# Side-chain changes in a minibinder against the thioesterase YciA

The target was acyl-CoA thioesterase YciA from Eubacteriales.

Target sequence: MDLYVTKMSRSIMPAMTNRNSTLFGGKLLSWMDEIAGITAARYANSKVATVAIETVLFMKPICGGDFIDVEGRILSVGKTSLRVMIEVSVDKGNGRRENAAEAVFVYVALDESGKPKKVVEEI

Starting minibinder sequence: REVDFDGAELRILFYFDDDGELAAVDLEIETADGTRRFSIDREPNSSDPNAPAPVRRAYRFRGTDGDGNSVAFDVFATGSIDFAYYQ

In silico complex, binder last:
């Protein structure tokens, strides 16, 4: 188990869905960014700022009554940047799980003054 | 009106000004109907210094393409984002 894997689970409530009972994509994107930011901040041991959201693929609809799991892990590390892979799984409540979305979020590690800093290297 | 994102692919690039403020975004949305691109500057006066702290640093982006599609993208001081795409 990677020390820098972050997980969140949610129950999808009607207030989070459109009139077709599907989760607003913007709400899902917000949760993915939250988990990805935590993952990046823990790895860098610093504050981070989002600088890109890349390759977000919305693969399956997420509906009211579903449970989702959002998982973030470090994909790659640059000089001051981190790329975090996000995977979203849907639990339909009948033992079926599906990959519903995936994304890559890009962050810059920040020092205490809010300026970019080198990410701590790990070997 | 608001489009379901099933099967969509999304990319967002954030551009910051010299003061470190989020100033613009480029969005690319790929669906079965094709690829749509938006280059959007932050709305003027989108921050309200008198608003409660959670909304005080909201950066608002509103854009349309040449085909009647539009996006609404907000970034809040809390780090939260809100995104909608309309056809």
């Amino acid at each position: 188990m990677d020390l820098y894997v972050t997980k969140m689970s949610r129950s999808i409530m009607p207030a989070m869905t459109n009139r077709n009972s599907t989760l607003f994509g913007g709400k899902l994107l917000s949760w993915m960014d939250e988990i990805a930011g935590i993952t990046a901040a823990r790895y860098a041991n610093s504050k981070v700022a989002t600088v890109a959201i890349e390759t977000v693929l919305f693969m399956k609809p997420i509906c009211g009554g579903d449970f989702i799991d959002v998982e973030g892990r470090i994909l790659s590390v640059g000089k001051t940047s981190l790329r975090v892979m996000i995977e979203v799984s849907v639990d339909k409540g009948n033992g079926r799980r599906e990959n519903a979305a995936e994304a890559v979020f890009v962050y810059v590690a920040l020092d205490e003054s809010g300026k970019p800093k080198k990410v701590v290297e790990e070997i | 009106r608001e489009v379901d994102f099933d099967g969509a692919e999304l990319r967002i690039l954030f551009y910051f000004d010299d003061d470190g403020e989020l100033a613009a975004v480029d969005l690319e949305i790929e669906t079965a109907d094709g690829t749509r691109r938006f280059s959007i500057d932050r709305e003027p006066n989108s921050s309200d210094p008198n608003a409660p702290a959670p909304v005080r640093r909201a950066y608002r982006f509103r854009g349309t393409d040449g085909d009647g599609n539009s996006v609404a993208f907000d970034v809040f001081a809390t780090g939260s984002i809100d995104f909608a795409y309309y056809q």

Every structure and binding outcome described here was predicted by computation, and none was measured.

## The first and sixth strands

The first variant combined F16N and I81V, and the starting design was predicted to remain the better binder. The binder's Phe16 had rested against target Val51, and its Ile81 against target Leu29 and Asp33. The variant could not be placed reliably on the target. Both changes removed nonpolar surface, so either could have been responsible.

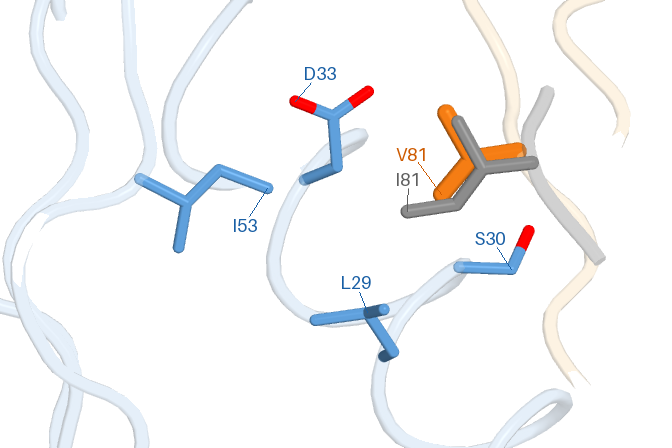
I81V beside target Leu29, Ser30, Asp33 and Ile53, with the old side chain gray, the new one orange and target residues blue. In every panel, a dashed line is a polar contact in that particular model; the text goes by what most predictions agree on, which may be fewer bonds.

When the binder carried F83H, its predicted affinity fell. Phe83, on the sixth strand, had leaned on Leu29 in a target helix, whereas the histidine variant gave no dependable complex. A smaller, more polar ring was probably a poorer partner for leucine.

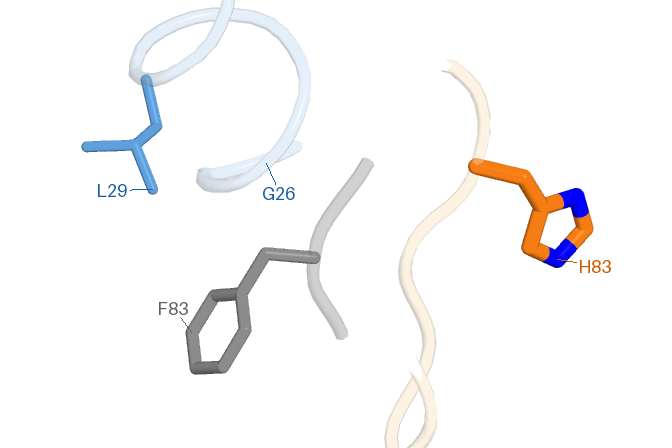
F83H near target Gly26 and Leu29, with the variant laid onto the earlier design's pose.

F14I likely disfavored complex formation. Phe14, on the first strand, had lain across target Thr50, Val51, Ala52 and Ile53, with a backbone hydrogen bond to Val51. With isoleucine the binding mode became uncertain, perhaps because a short, branched side chain could not cover the same stretch.

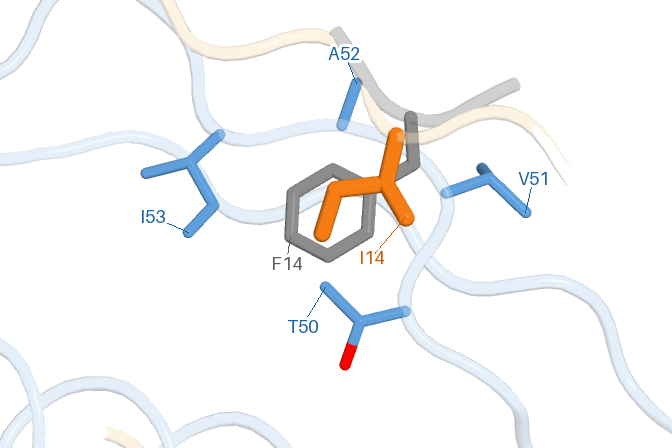
F14I beside target Thr50, Val51, Ala52 and Ile53.

For E9I with G79K, the computed call was worse. The binder's Glu9 had lain against target Leu57, while its Gly79 only grazed target Asp33. Isoleucine near leucine and lysine near aspartate were chemically plausible pairings, but no trustworthy structure emerged, and the old contacts did not explain the loss.

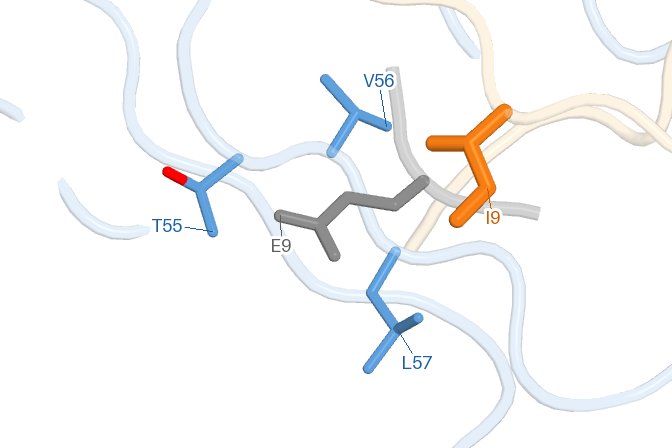
E9I near target Thr55, Val56 and Leu57, with the variant superimposed on the earlier design's pose.

## The first strand and the loop before it

With D6E and L10F made together, modelled binding went down. Asp6 in the binder's loop had touched target Pro61, and Leu10 had paired its backbone with target Val56. The new contacts could not be assigned. A ring at position 10 may have crowded the paired strands, though the longer loop residue could also have contributed.

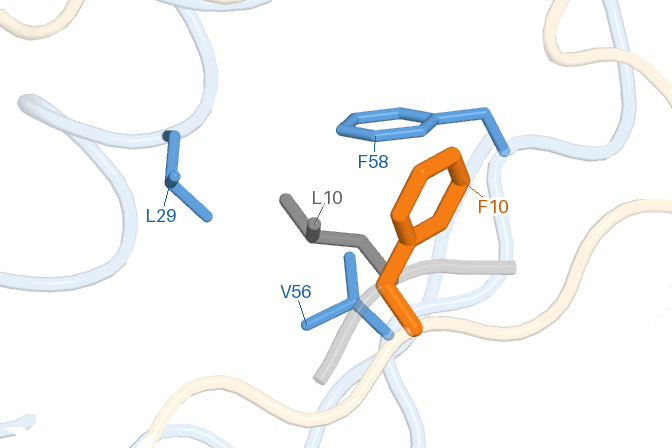
L10F among target Leu29, Val56 and Phe58.

A variant bearing D4Q and I12V was predicted to roughly match the running best. Gln4 settled against target Thr22, which Asp4 had only brushed. Val12 kept isoleucine's packing and backbone hydrogen bond with target Ile53, while the binder's Ile81 lost touch with target Leu29. Small gains and losses may have cancelled, and neither change was kept.

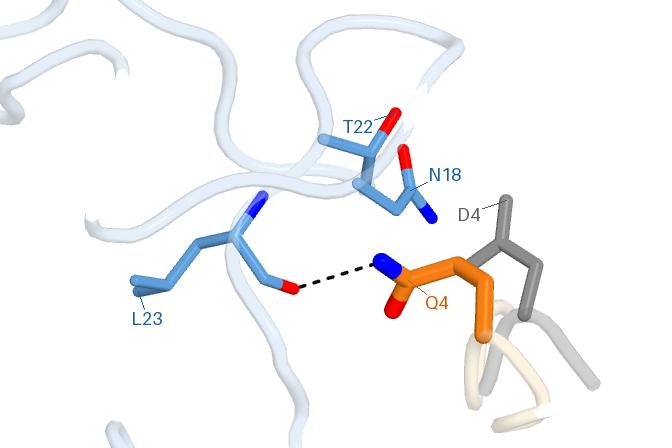
D4Q beside target Asn18, Thr22 and Leu23.

Given F5N, the binder's expected affinity dropped. Phe5 had reached from the loop to target Gly25 and Phe58, and the asparagine variant found no convincing placement. A small polar amide presumably could not replace that hydrophobic contact.

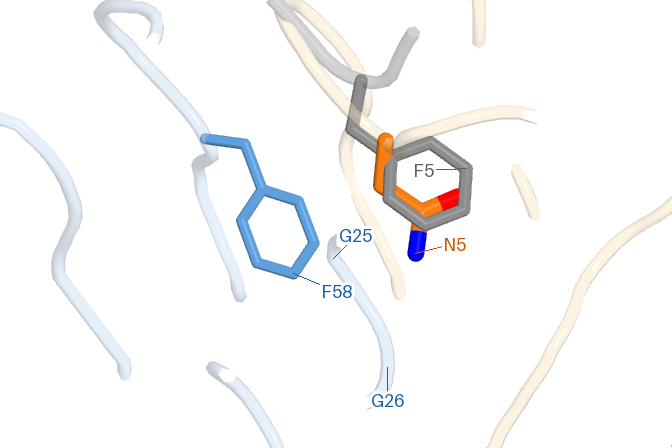
F5N near target Gly25, Gly26 and Phe58.

L13R likely left complex formation about as it was, and was not carried forward. Both leucine and arginine only skimmed target Val51 and Ala52. Side chains alternate between the faces of a strand, so position 13 probably pointed away from the surface buried by its neighbors.

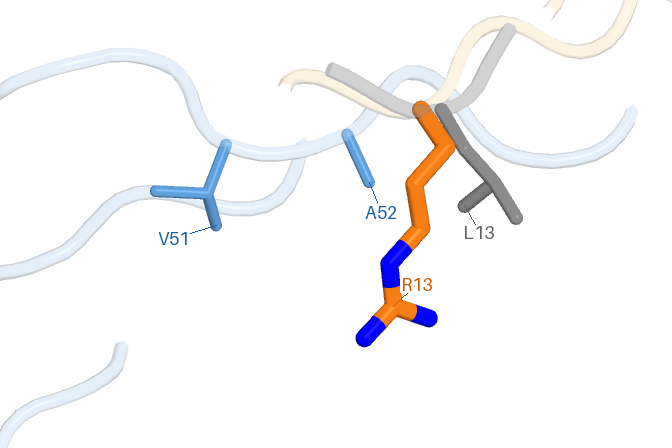
L13R alongside target Val51 and Ala52.

The pair I12R and S80Q drew a prediction of weaker binding. Ile12 had met target Ile53 through both packing and a backbone hydrogen bond, whereas the binder's Ser80 had no consistent partner. The variant's position was unresolved. A long, charged side chain in a nonpolar site seemed the likelier cause, although neither change was tested alone.

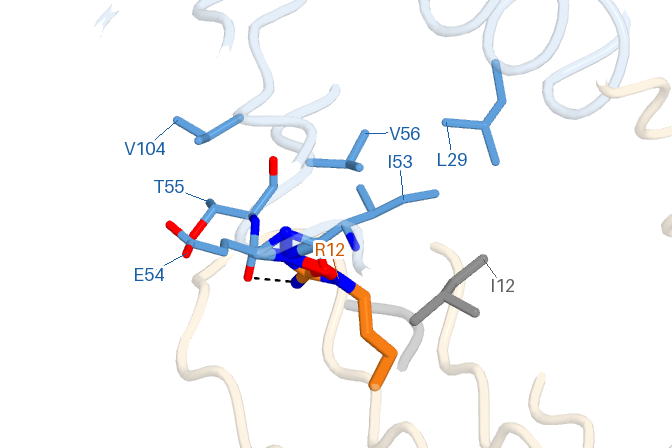
I12R among target Leu29, Ile53, Val56 and Val104.

On making F14W, computed binding declined. Phenylalanine's spread across target Thr50 to Ile53 gave way to an uncertain complex. Since the smaller isoleucine had also lost, this site appeared to select for shape as well as hydrophobicity.

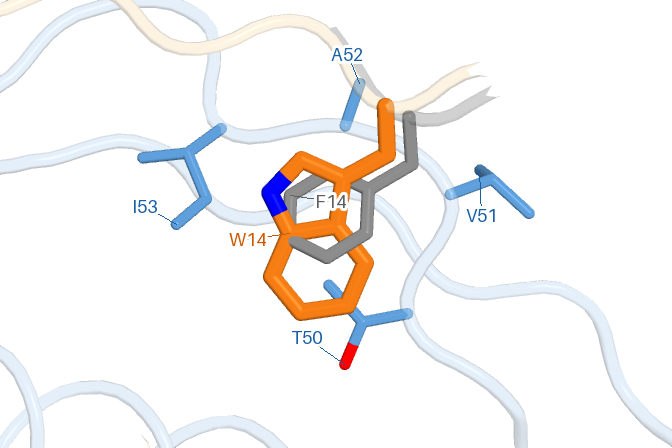
F14W beside the target stretch from Thr50 to Ile53.

Against a variant with E9I and L10W, the running best was again predicted to bind better. The original residues had engaged target Leu57 and Val56, respectively, but their replacements could not be located with confidence. Crowding at position 10 would fit both aromatic variants, yet E9I had also appeared in an earlier losing pair, so the cause stayed open.

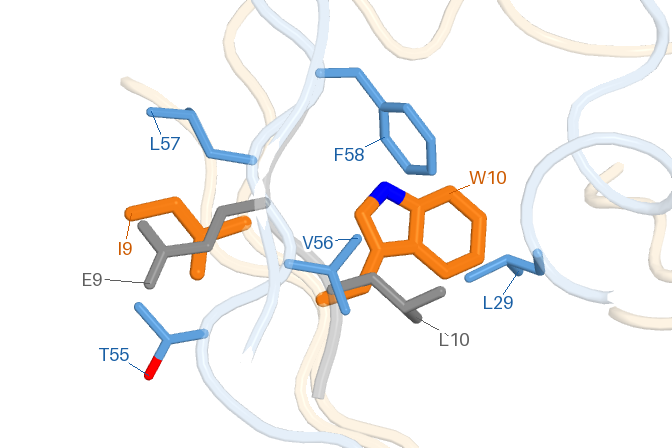
L10W and E9I near target Leu29, Val56, Leu57 and Phe58.

Once the binder carried D6V, its predicted affinity rose. Asp6 had contacted target Pro61, and Val6 reached both Pro61 and Lys60. Valine plausibly suited the proline ring and the hydrocarbon part of lysine better than a carboxylate did. Elsewhere, the binder's Asp4 gained packing against target Thr22, and its Phe83 against target Gly26. This variant became the running best.

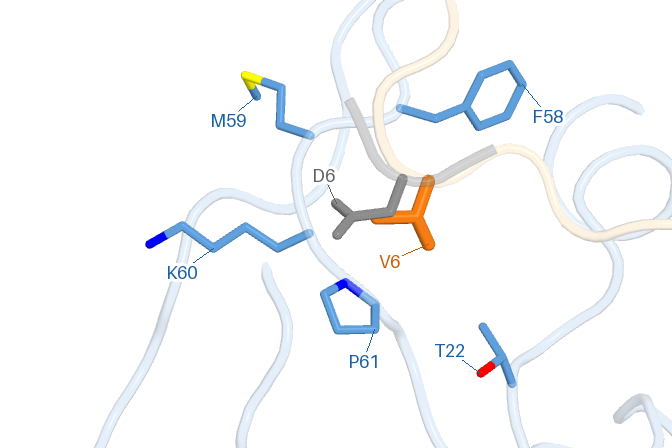
D6V beside target Phe58, Met59, Lys60 and Pro61.

## The two ends of the paired strands and the neighboring helix

Added to D6V, the changes F5L and F16Y likely favored complex formation by a large margin. Leu5 preserved the contacts with target Gly25 and Phe58. Where Phe16 had touched target Val51, Tyr16 lay against target Thr50 and hydrogen-bonded to its backbone. The binder's Arg11 also gained contact with target Thr55, while its Leu10 parted from target Leu29.

Tyrosine's hydroxyl offered an attractive explanation, since it can anchor a ring to an exposed backbone group, but no variant separated the two changes. Both were carried forward in the new running best.

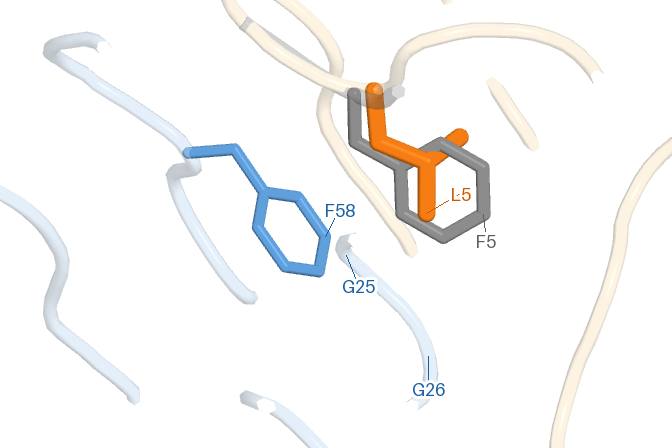
F5L next to target Gly25, Gly26 and Phe58.

For I81E, the computed verdict was far worse. Ile81 had nestled against Leu29, Ser30 and Asp33 of the target helix, with its backbone hydrogen-bonded to Ser30. No reliable complex formed with glutamate, which probably sacrificed nonpolar packing while bringing a negative charge close to Asp33.

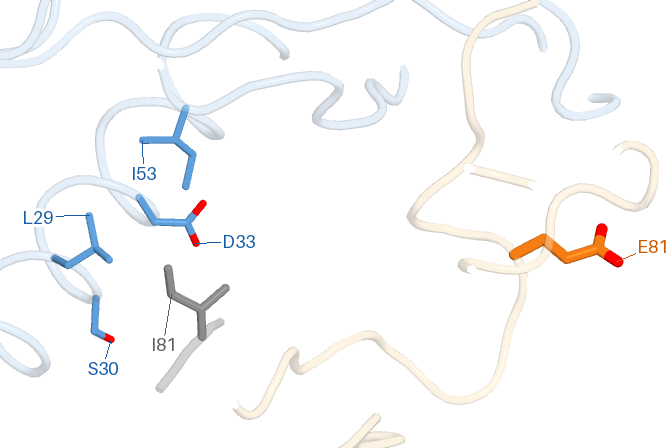
I81E near target Leu29, Ser30, Asp33 and Ile53, with the variant overlaid on the earlier design's pose.

With L5D and L13M in place, modelled binding went down sharply. Asp5 still touched target Phe58 but lost Gly25, while Met13 made firmer contact with target Ala52. The binder's Arg11 and Tyr16 lost their packing against target Thr55 and Thr50. Given the earlier tolerance at position 13 and the loss with F5N, the charge at position 5 was the stronger suspect.

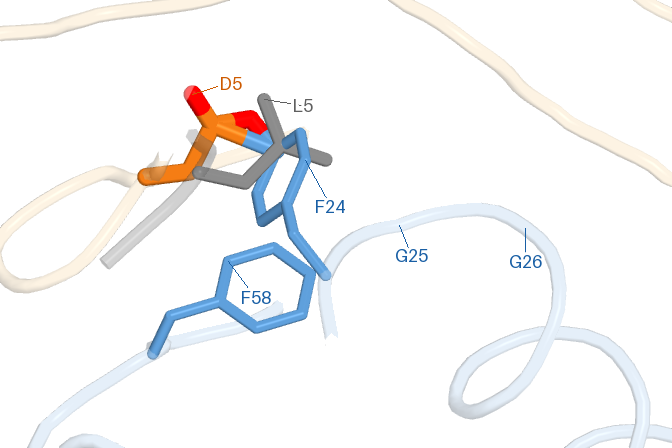
L5D among target Phe24, Gly25, Gly26 and Phe58.

After L5I, the running best remained the better predicted binder. Isoleucine contacted target Gly25 and Phe58 as leucine had, but the binder's Arg11 and Tyr16 again lost packing against target Thr55 and Thr50. Branching closer to the backbone may have shifted the loop and the strand that followed it.

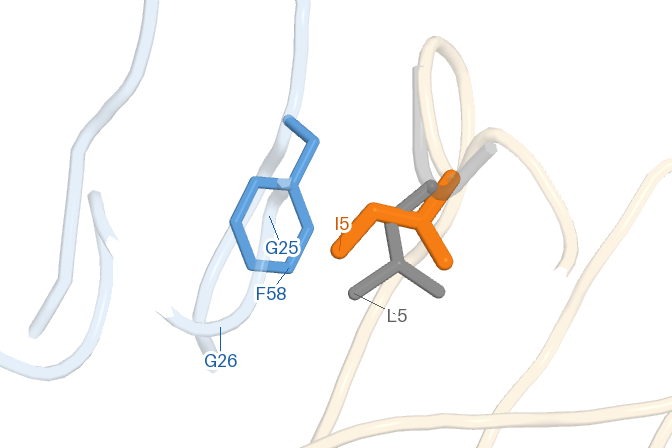
L5I beside target Gly25, Gly26 and Phe58.

When the binder took on G7I and G79Y, its expected affinity fell steeply. Gly7 had shared a backbone hydrogen bond with target Phe58, and Gly79 had lightly touched target Asp33. The variant had no well-defined placement. Glycine fits tight spaces and backbone angles that larger residues cannot, so either replacement might have disturbed the fold or the interface.

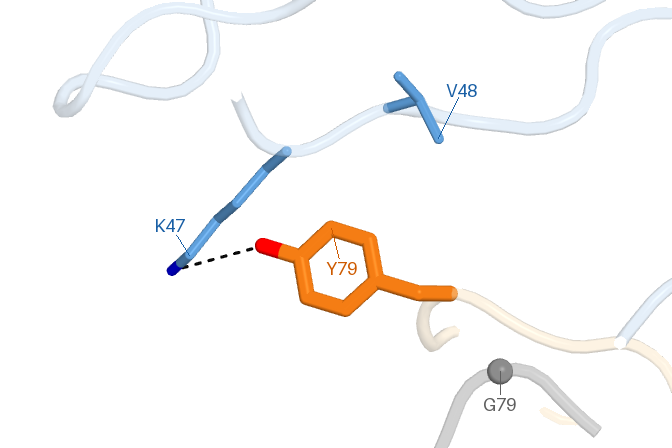
G79Y near target Lys47 and Val48.

Together, L5Y and E9M likely made complex formation less favorable. Tyr5 added target Phe24 to the contacts with Gly25 and Phe58, and Met9 added target Thr55 to Leu57. However, the binder's Arg11 lost its packing against Thr55, and its Leu10 exchanged target Phe58 for Leu29. The larger reach of the new side chains may have come at their neighbors' expense.

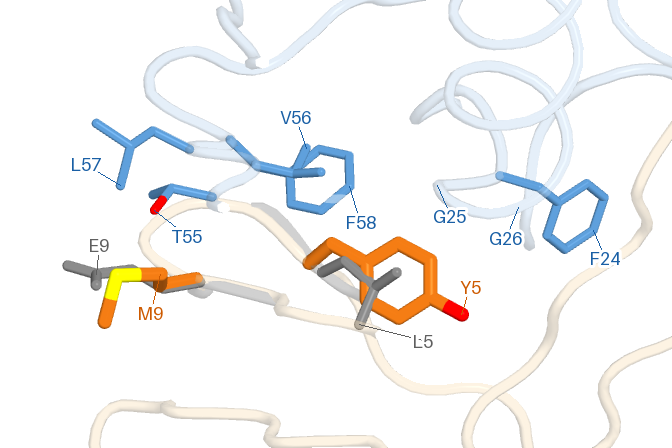
L5Y and E9M near target Phe24, Gly25, Thr55, Leu57 and Phe58.

## The whole interface

The best design overall carried F5L, D6V and F16Y, and was predicted to bind far better than the starting design.

Final sequence: REVDLVGAELRILFYYDDDGELAAVDLEIETADGTRRFSIDREPNSSDPNAPAPVRRAYRFRGTDGDGNSVAFDVFATGSIDFAYYQ

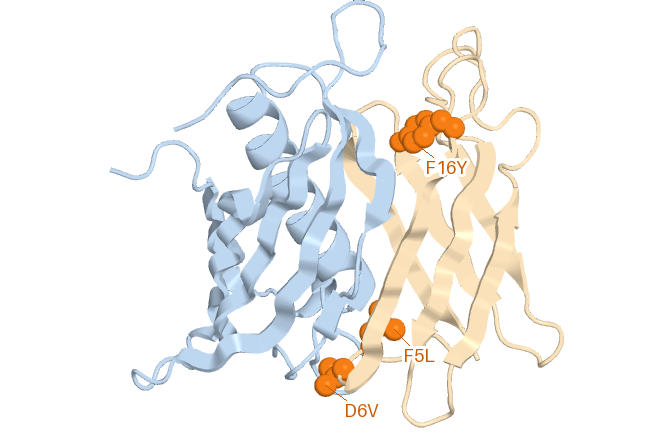
The final complex, with the target pale blue, the binder pale orange and the side chains changed by F5L, D6V and F16Y as orange spheres.

The predictions favored a binder strand paired with the target's backbone, running from binder Gly7 and Ala8 at target Phe58 through binder Leu10, Ile12 and Phe14 at target Val56, Ile53 and Val51. Position 14 did best with phenylalanine, and position 12 appeared to suit a branched nonpolar residue. The preferred loop had leucine at 5 and valine at 6. At the other end, the best design had Tyr16 bonded to target Thr50, while hydrophobic Ile81 and Phe83 covered the target helix.

The models disfavored polar replacements at binder positions 5, 81 and 83, and a smaller or larger side chain at 14. On the weaker evidence of paired changes, they also argued against aromatic bulk at 10, charge at 12 and replacing the glycines at 7 and 79. Position 13 appeared to leave room for variation.